Designing a minibinder against an Actinomycetes dimethyladenosine transferase

The binder covers a surface made of strands, loops and helices, where aromatic and methionine side chains mix with polar and charged ones. The target is a dimethyladenosine transferase from Actinomycetes, possibly just one domain of it. All structures and binding effects here are computed, not measured.

Target sequence: MTPADHAVIAGRTVTASTVVAAPAAEVFALLADPHRHHEFDGSGTVRAAVTGPDRLGPGDRFSMSMRIGMPYRVTNSVVEFEQDRRIAWCHFAKAIWRYELDPVDGGTRVTETFDYGGSRFARGMELMKFPQGNAKSIRDTLRRLVTIFGAPA

Starting binder: GLSKEEARRFAEQAIRSLDAQIESLRERRAQGEDPDETFKELMGDAMKQMQRAAEEVGDAYEDLVDRVMSQFFKKVAKFKAESGSDIVFTLR

Structure prediction before any mutation:
């Protein structure tokens, strides 16, 4: 088990971190390519059919094919962007999915956050246990990123 | 762009459509369909309808969109509880 493998649910955020053996720019390039999100998505809901630019920038939109029992699509907007350091997006639910990248010895610390504190639907999300489900999805996503980029020595 | 009255009618129709689907899924569940699968189907359709409402009603009528989505979350949570499904979903 890698350090920081636990997802923390606190203050209407769900956060976990891991360290991958790759430069931040390489990790960011994967995160900023919505056509590749299905490669690291730990939720099992993201499908490969995506509409959007090959490289996300500030304010860009991208639509993703999803599946929960039946197919649907969502459109995300990039709401935070700092090249090689931070990227975040949201859709109609007004919760923010954020990745933060910090260089460390041997690679990059990747932090994934689900921040639903700004959502008017936060209580409904809690009744549906979305924070708990997203905690699992975040952990699985971070494990996939370690598989893709390698674990530090 | 919808007028406010058109947006309200669209929102009311979306909620009525969800209610009709819930009734249909209740019948299917009573006939023996898997509670987890019927809940997954409802959740996927609810996501589709909420995305559609956000696109059609948009930023101009944010309070209306919020009310529709709140109703969807409430009704879906109720259906989950009634079905006995223990599935924990992700919201990506």
């Amino acid at each position: 088990m890698t350090p920081a493998d636990h997802a923390v649910i606190a203050g209407r955020t769900v956060t976990a971190s891991t360290v991958v053996a790759a430069p931040a720019a390489e990790v960011f390039a994967l995160l900023a390519d919505p056509h590749r999100h299905h490669e690291f998505d730990g939720s099992g809901t993201v499908r490969a059919a995506v509409t959007g630019p090959d490289r996300l920038g500030p304010g860009d939109r991208f639509s993703m094919s999803m599946r929960i029992g039946m197919p649907y699509r969502v459109t995300n907007s990039v709401v935070e962007f700092e090249q090689d350091r931070r990227i975040a997006w949201c859709h109609f639910a007004k919760a923010i999915w954020r990745y933060e990248l910090d260089p460390v010895d041997g690679g990059t610390r990747v932090t994934e956050t689900f921040d639903y504190g700004g959502s008017r639907f936060a209580r409904g999300m809690e009744l549906m246990k979305f924070p708990q489900g997203n905690a699992k999805s975040i952990r699985d996503t971070l494990r996939r990123l370690v598989t893709i980029f390698g674990a530090p020595a | 762009g919808l007028s406010k009255e058109e947006a309200r009618r669209f929102a009311e129709q979306a909620i009525r459509s969800l209610d009709a689907q819930i009734e249909s899924l209740r019948e299917r569940r009573a006939q023996g369909e898997d509670p987890d699968e019927t809940f997954k189907e409802l959740m996927g359709d609810a996501m589709k309808q909420m995305q559609r409402a956000a696109e059609e009603v948009g930023d101009a009528y944010e309070d209306l969109v919020d009310r529709v989505m709140s109703q969807f979350f409430k009704k879906v949570a109720k259906f989950k509880a009634e079905s006995g499904s223990d599935i924990v979903f992700t919201l990506r």

The 92-residue binder meets this surface with its second and third helices and its C-terminal tail. Each variant is built on and compared with the template, meaning the best design so far. Substitutions are always in the binder.

1. Thr90 to Asn and Arg92 to Trp. In the tail, Thr90 hydrogen bonds to target Ser137, while Arg92 forms salt bridges with target Asp41 and Glu112. The variant shows reduced predicted binding. Asn90 drops the hydrogen bond, and Trp92 lies against target His91, Trp97 and Phe130 but cannot pair with the acids. Either loss could be responsible.

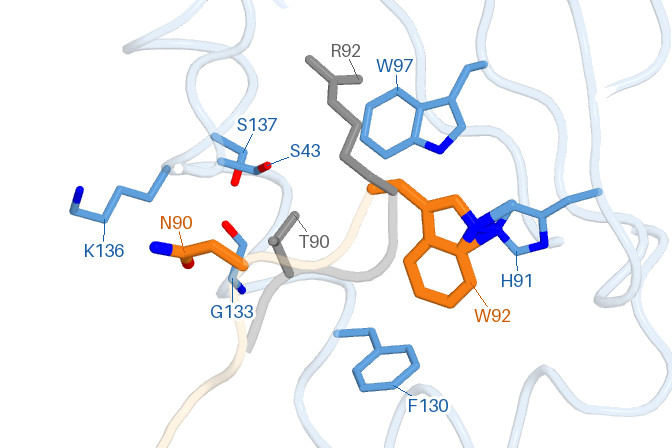
Arg92 to Trp and Thr90 to Asn near target Ser43, His91, Trp97 and Ser137, with old side chains gray, new ones orange and target residues blue. The close-ups each come from a single predicted structure, whose polar contacts are dashed; the discussion ignores those that don't recur across predictions.

2. Gln51 to Ile and Asp63 to Tyr. Gln51, in helix 2, touches target Val74 and Phe92 and hydrogen bonds to the Thr75 backbone; Asp63, in helix 3, only grazes target Arg120. The predicted binding verdict is steady. Ile51 sits against target Tyr72 and Phe92, and Tyr63 finds no lasting partner. Nonpolar contact may compensate for the missing hydrogen bond.

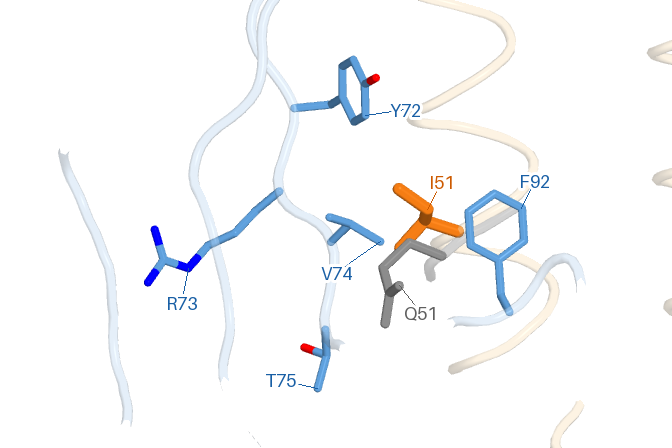
Gln51 to Ile, with target Tyr72, Val74, Thr75 and Phe92.

3. Leu91 to Phe. This tail leucine nestles among target His91, Met125 and Phe130, its backbone hydrogen bonding to Trp97 and Asn134. Compared with the template, the substitution produces equivalent modelled binding. The ring keeps those side-chain neighbours and adds target Ala93, but the Trp97 bond goes, as does one from binder Arg92 to target Thr141. The pocket seems to accept extra bulk without rewarding it.

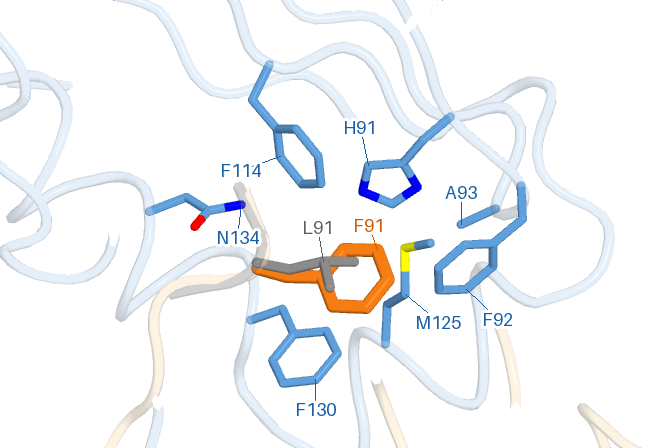
Leu91 to Phe, with target His91, Ala93, Met125 and Phe130.

4. Leu91 to Ile and Arg92 to Met. These replace both the pocket leucine and the arginine that pairs with target Asp41 and Glu112. The bond with the target is predicted to be weaker than in the template. Ile91 retains only target Phe130, and Met92 merely brushes its surroundings. Methionine offers the acids no charge, and isoleucine's early branch may fit the pocket poorly.

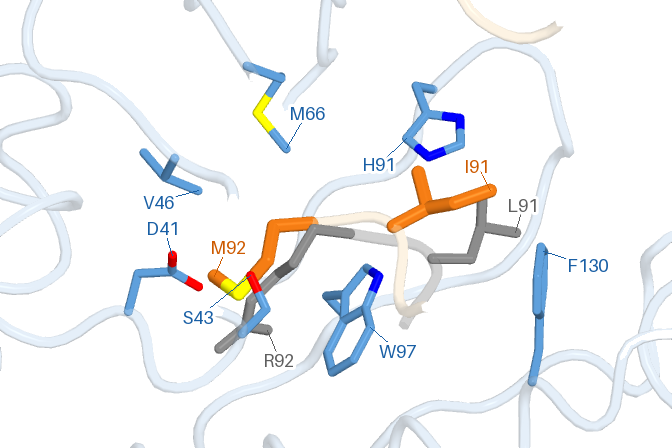
Arg92 to Met and Leu91 to Ile, with target Asp41, His91, Trp97 and Phe130.

5. Met47 to Leu. Met47, in helix 2, rests on target Tyr72 and Phe92. The substitution appears detrimental to predicted binding. Leu47 touches the same rings, but binder Gln51 loses target Val74 and Thr75, and binder Leu91 loses target Met125. A flexible, unbranched methionine probably settles against these aromatics in a way leucine cannot copy without disturbing other contacts.

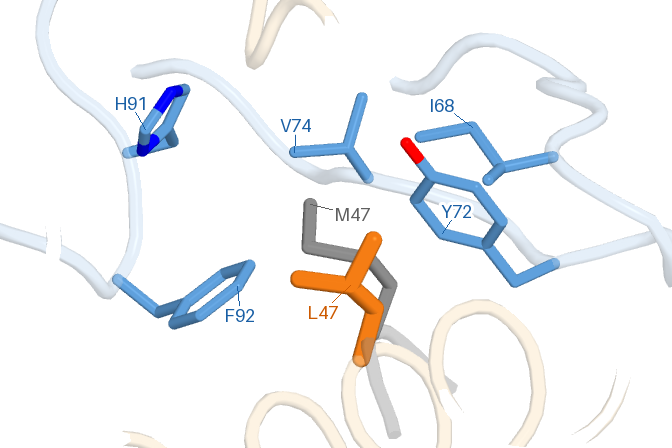
Met47 to Leu, with target Tyr72, Val74 and Phe92.

6. Glu41 to Tyr and Asp66 to Gly. Glu41, in helix 2, leans on target Met70, and Asp66, in helix 3, forms a salt bridge with target Arg120. The variant shows unchanged predicted binding. Tyr41 stays on Met70, now joined by binder Asp45, while Gly66 gives up the salt bridge. Either that bridge is worth little or the tyrosine offsets its loss.

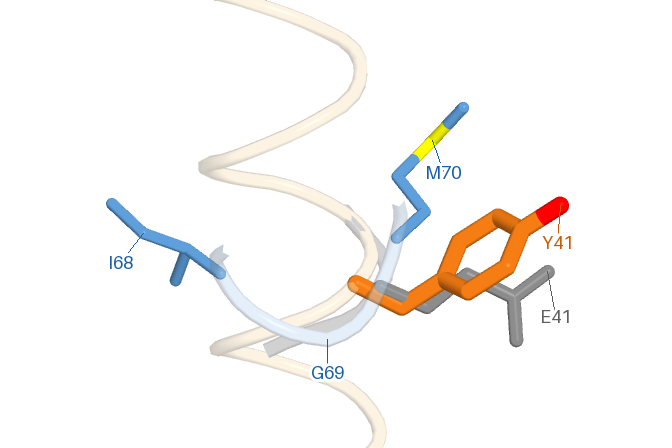
Glu41 to Tyr, with target Ile68, Gly69 and Met70.

7. Glu41 to Ile and Leu91 to Met. Glu41 contacts target Met70, and Leu91 fills the pocket at target His91, Met125 and Phe130. The predicted verdict is improved binding, and this becomes the template. Ile41 moves onto target Gly69 as binder Asp45 picks up Met70. Met91 keeps target Met125, Phe130 and the backbone bond to Asn134. Isoleucine may suit the greasy loop better than an acid, and methionine may mould to the pocket, but their effects cannot be separated.

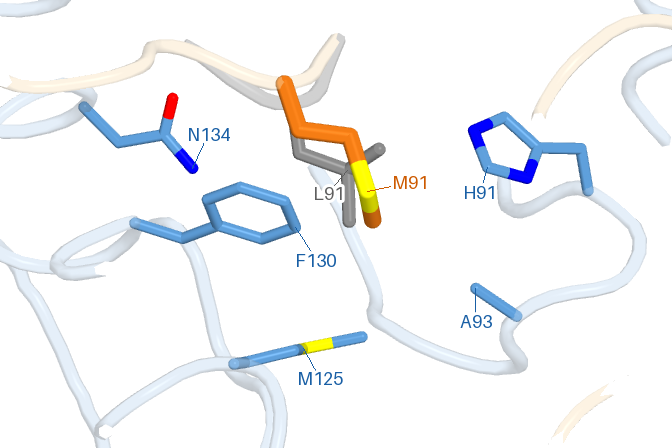
Leu91 to Met, with target His91, Met125, Phe130 and Asn134.

8. Lys48 to Gln and Phe89 to Met. Lys48, in helix 2, hardly reaches target Met70 and Tyr72; Phe89, in the tail, lies against target Ile68 and Phe130. The pair produces tighter modelled binding than the template and is carried forward. Gln48 settles on target Tyr72 and hydrogen bonds to the Arg73 backbone, Met89 keeps both partners, and binder Ala77 and Lys80 contact target Met128. An amide suits an exposed strand backbone, though either substitution could supply the gain.

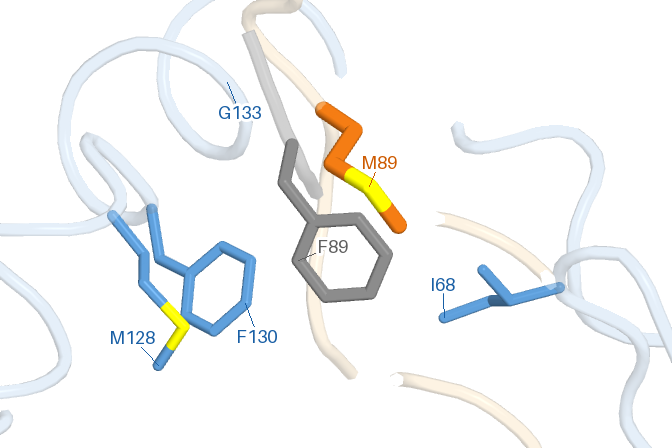
Phe89 to Met, with target Ile68, Met128 and Phe130.

9. Lys40 to Arg and Arg92 to Tyr. Lys40, in helix 2, lies along target Ile68, and Arg92 still bridges target Asp41 and Glu112. In this variant, the computed bond with the target is weaker than in the template. Arg40 keeps Ile68, while Tyr92 hydrogen bonds to target His37 and contacts Val46, Met64, Met66 and Trp89. These new contacts apparently cannot replace the salt bridges, although Arg40 may contribute.

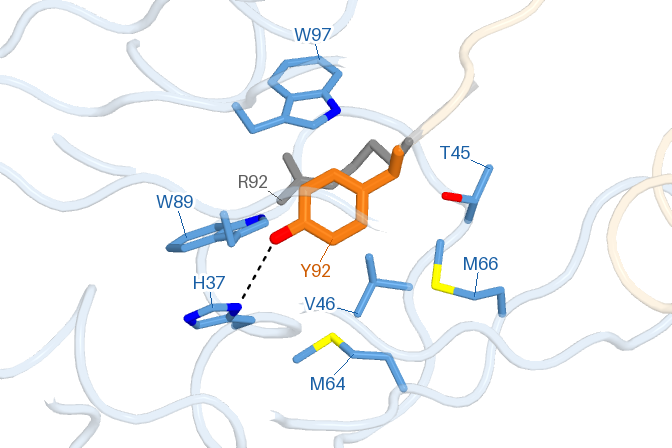
Arg92 to Tyr, with target His37, Val46, Met64, Met66 and Trp89.

10. Phe39 to Tyr. Phe39, in helix 2, covers target Met128. The substitution appears inconsequential for predicted binding. Tyr39 covers the same methionine, with some reshuffling of nearby contacts. The ring probably does the work, and the hydroxyl finds no partner on the target.

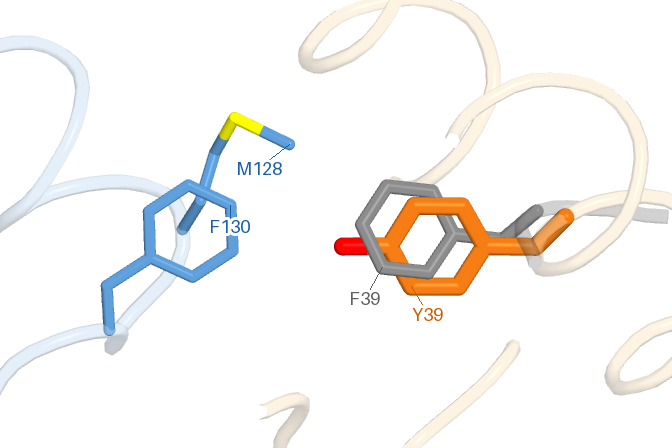
Phe39 to Tyr, with target Met128 and Phe130.

11. Val88 to Tyr. Val88, in the tail, touches target Gln132. The variant shows no real change in predicted binding. Tyr88 keeps Gln132 and also reaches target Lys129. Both are flexible polar side chains, so lying against them probably buries little hydrophobic surface.

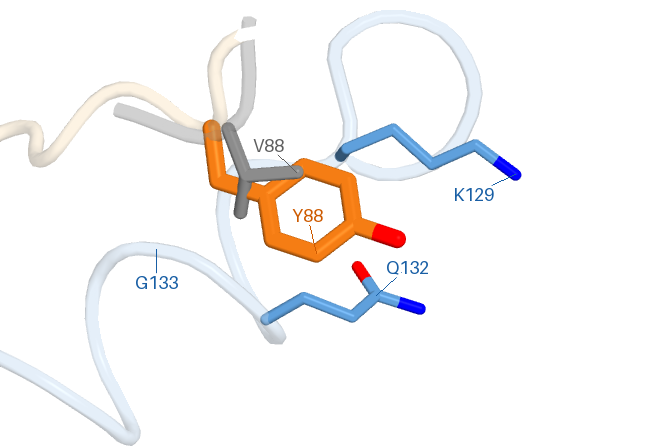
Val88 to Tyr, with target Lys129, Gln132 and Gly133.

12. Gln51 to Asp. Gln51 contacts target Val74, Thr75 and Phe92 and hydrogen bonds to the Thr75 backbone. The modelled binding verdict is steady. Asp51 preserves the hydrogen bond, and binder Glu55 gains a salt bridge to target Arg61, while contacts with target Met128 and Phe130 thin out. The position seems tolerant of quite different chemistry.

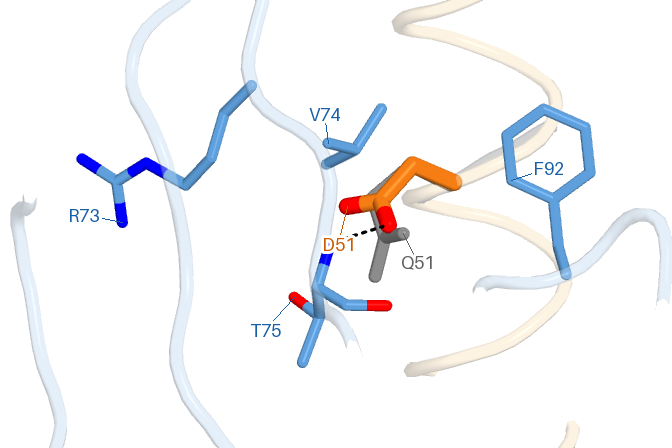
Gln51 to Asp, with target Val74, Thr75 and Phe92.

13. Phe39 to Val and Gln51 to Leu. Phe39 rests on target Met128, and Gln51 on the Val74 to Thr75 strand and target Phe92. Together the substitutions produce looser predicted binding than the template. Val39 has no stable contact; Leu51 touches target Tyr72, Val74 and Phe92 without the hydrogen bond. Since isoleucine at 51 is tolerated in variant 2, losing the ring at 39 is the likelier cause.

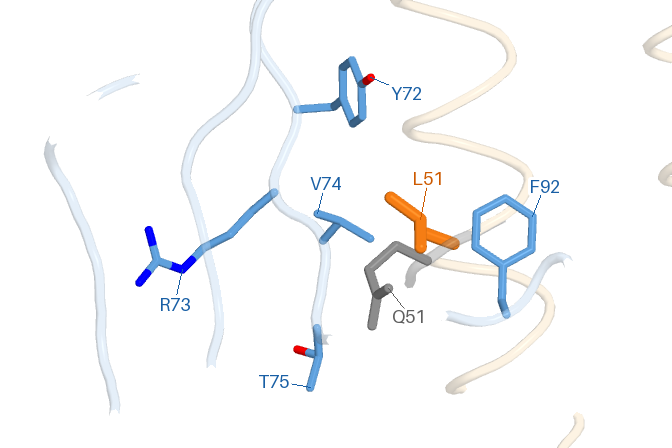
Gln51 to Leu, with target Tyr72, Val74, Thr75 and Phe92.

14. Ile41 to Ala and Asp66 to Glu. Ile41 sits on target Gly69, and Asp66 pairs with target Arg120. The bond with the target is expected to be weaker than in the template. Ala41 touches target Met70 instead, Glu66 keeps the salt bridge, and some contacts with target Met128 and Phe130 lapse. With the charge pair intact, suspicion falls on alanine, which may be too small to cover the loop.

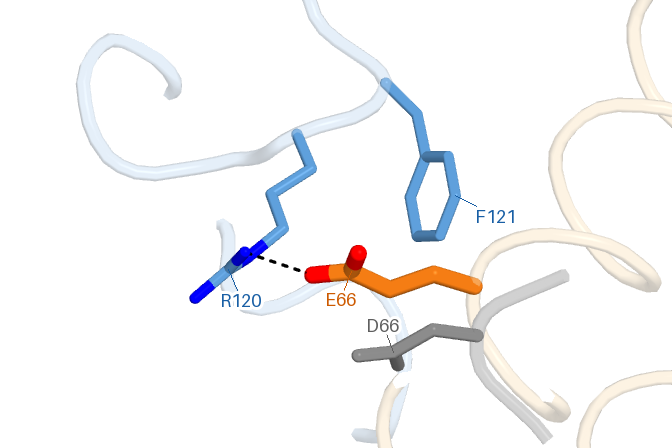
Asp66 to Glu, with target Arg120 and Phe121.

15. Met69 to Ile. Met69, in helix 3, lies against target Phe92 and Phe121. The substitution appears beneficial to predicted binding, and the variant becomes the template. Ile69 touches the same rings, and binder Asp66 gains Phe121, though some contacts with target Met128 and Phe130 lapse here too. The contacts alone do not explain the gain; a compact, stiffer side chain may fit the two rings more snugly.

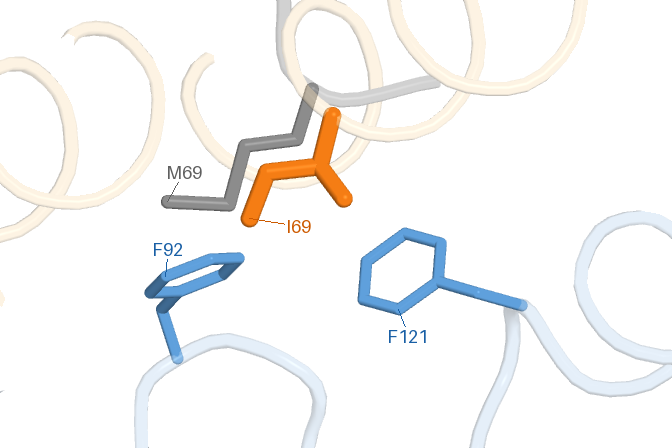
Met69 to Ile, with target Phe92 and Phe121.

16. Gln48 to Asp and Ser70 to Met. Gln48 touches target Tyr72 and hydrogen bonds to the Arg73 backbone; Ser70, in helix 3, touches target Phe121. The variant shows essentially unchanged predicted binding. Asp48 keeps both interactions, and the new methionine adds target Arg120. A shorter hydrogen-bonding group seems adequate at 48, and bulk at 70 brings no evident benefit.

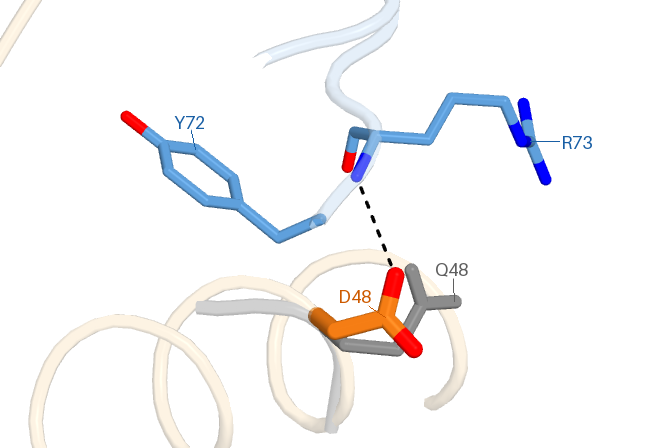
Gln48 to Asp, with target Tyr72 and Arg73.

17. Phe73 to Trp and Arg92 to Glu. Phe73, in helix 3, contacts target Phe121, Met125 and Phe130, while Arg92 pairs with target Asp41 and Glu112 and hydrogen bonds to Thr141. The predicted verdict is greatly worsened binding. Trp73 loses Met125, and Glu92 forfeits those polar interactions and puts a negative charge beside Asp41. Repulsion probably explains much of the drop, though the larger ring may add to it.

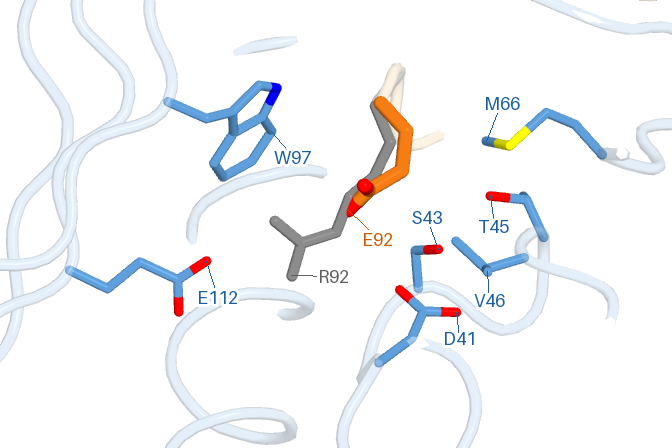
Arg92 to Glu, with target Asp41, Val46, Met66 and Glu112.

18. Glu23 to Ala and Asp66 to Glu. Glu23, in helix 1, has no regular target contact; Asp66 pairs with target Arg120 and touches Phe121. The substitutions produce modelled binding equivalent to the template's. Ala23 likewise makes no contact, and Glu66 keeps the salt bridge but leaves Phe121. Either acid seems to serve, which supports attributing the loss in variant 14 to Ala41.

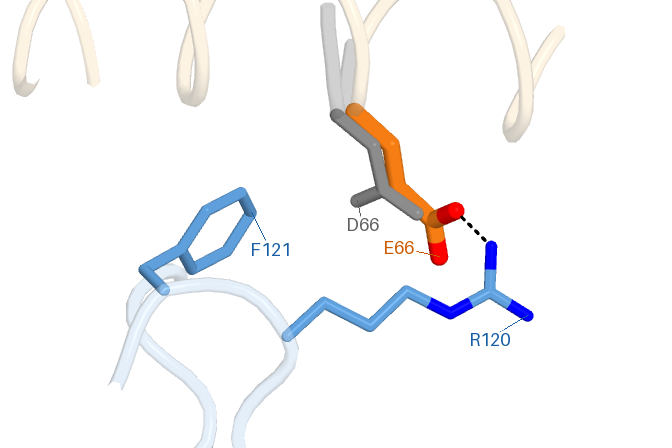
Asp66 to Glu, beside target Arg120 and Phe121.

The best design is variant 15, carrying Glu41 to Ile, Lys48 to Gln, Met69 to Ile, Phe89 to Met and Leu91 to Met. It is predicted to bind far better than the starting design, and its interface is modelled with confidence.

Final binder: GLSKEEARRFAEQAIRSLDAQIESLRERRAQGEDPDETFKILMGDAMQQMQRAAEEVGDAYEDLVDRVISQFFKKVAKFKAESGSDIVMTMR

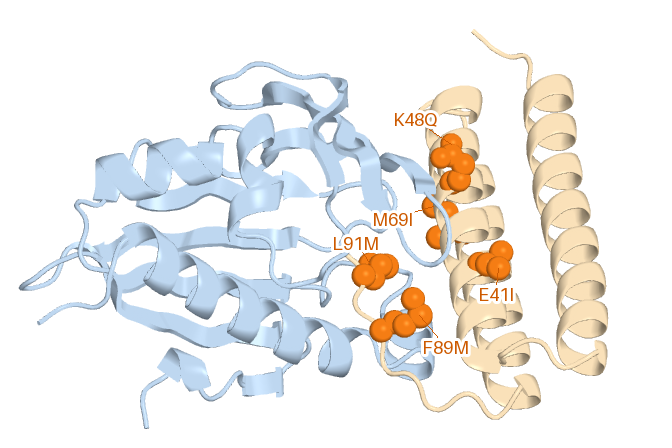
The whole final complex, with the target pale blue, the binder pale orange and side chains that differ from the start as orange spheres.

So what does this target want? The predictions favor arginine at binder position 92, pairing with target Asp41 and Glu112. Every variant that replaces it does worse, and the one with an acid does far worse, although each also carries a second substitution.

Around the target's hydrophobic residues, they favor shape over sheer size: methionine rather than leucine at binder 47 against target Tyr72 and Phe92, isoleucine rather than methionine at 69 against target Phe92 and Phe121, and an aromatic ring at 39 over target Met128. Isoleucine at binder 41 and methionines at 89 and 91 belong to favorable pairs, so their individual worth is uncertain. At 48, a side chain that can hydrogen bond to the target's Arg73 backbone looks useful, while 51, 66 and 88 have some latitude.

Keep binder Thr90 and Phe73, whose replacements appear only in weaker variants, and be wary of small residues at 39 and 41 or isoleucine at 91. Above all, the predictions favor keeping negative charge away from target Asp41 and Glu112.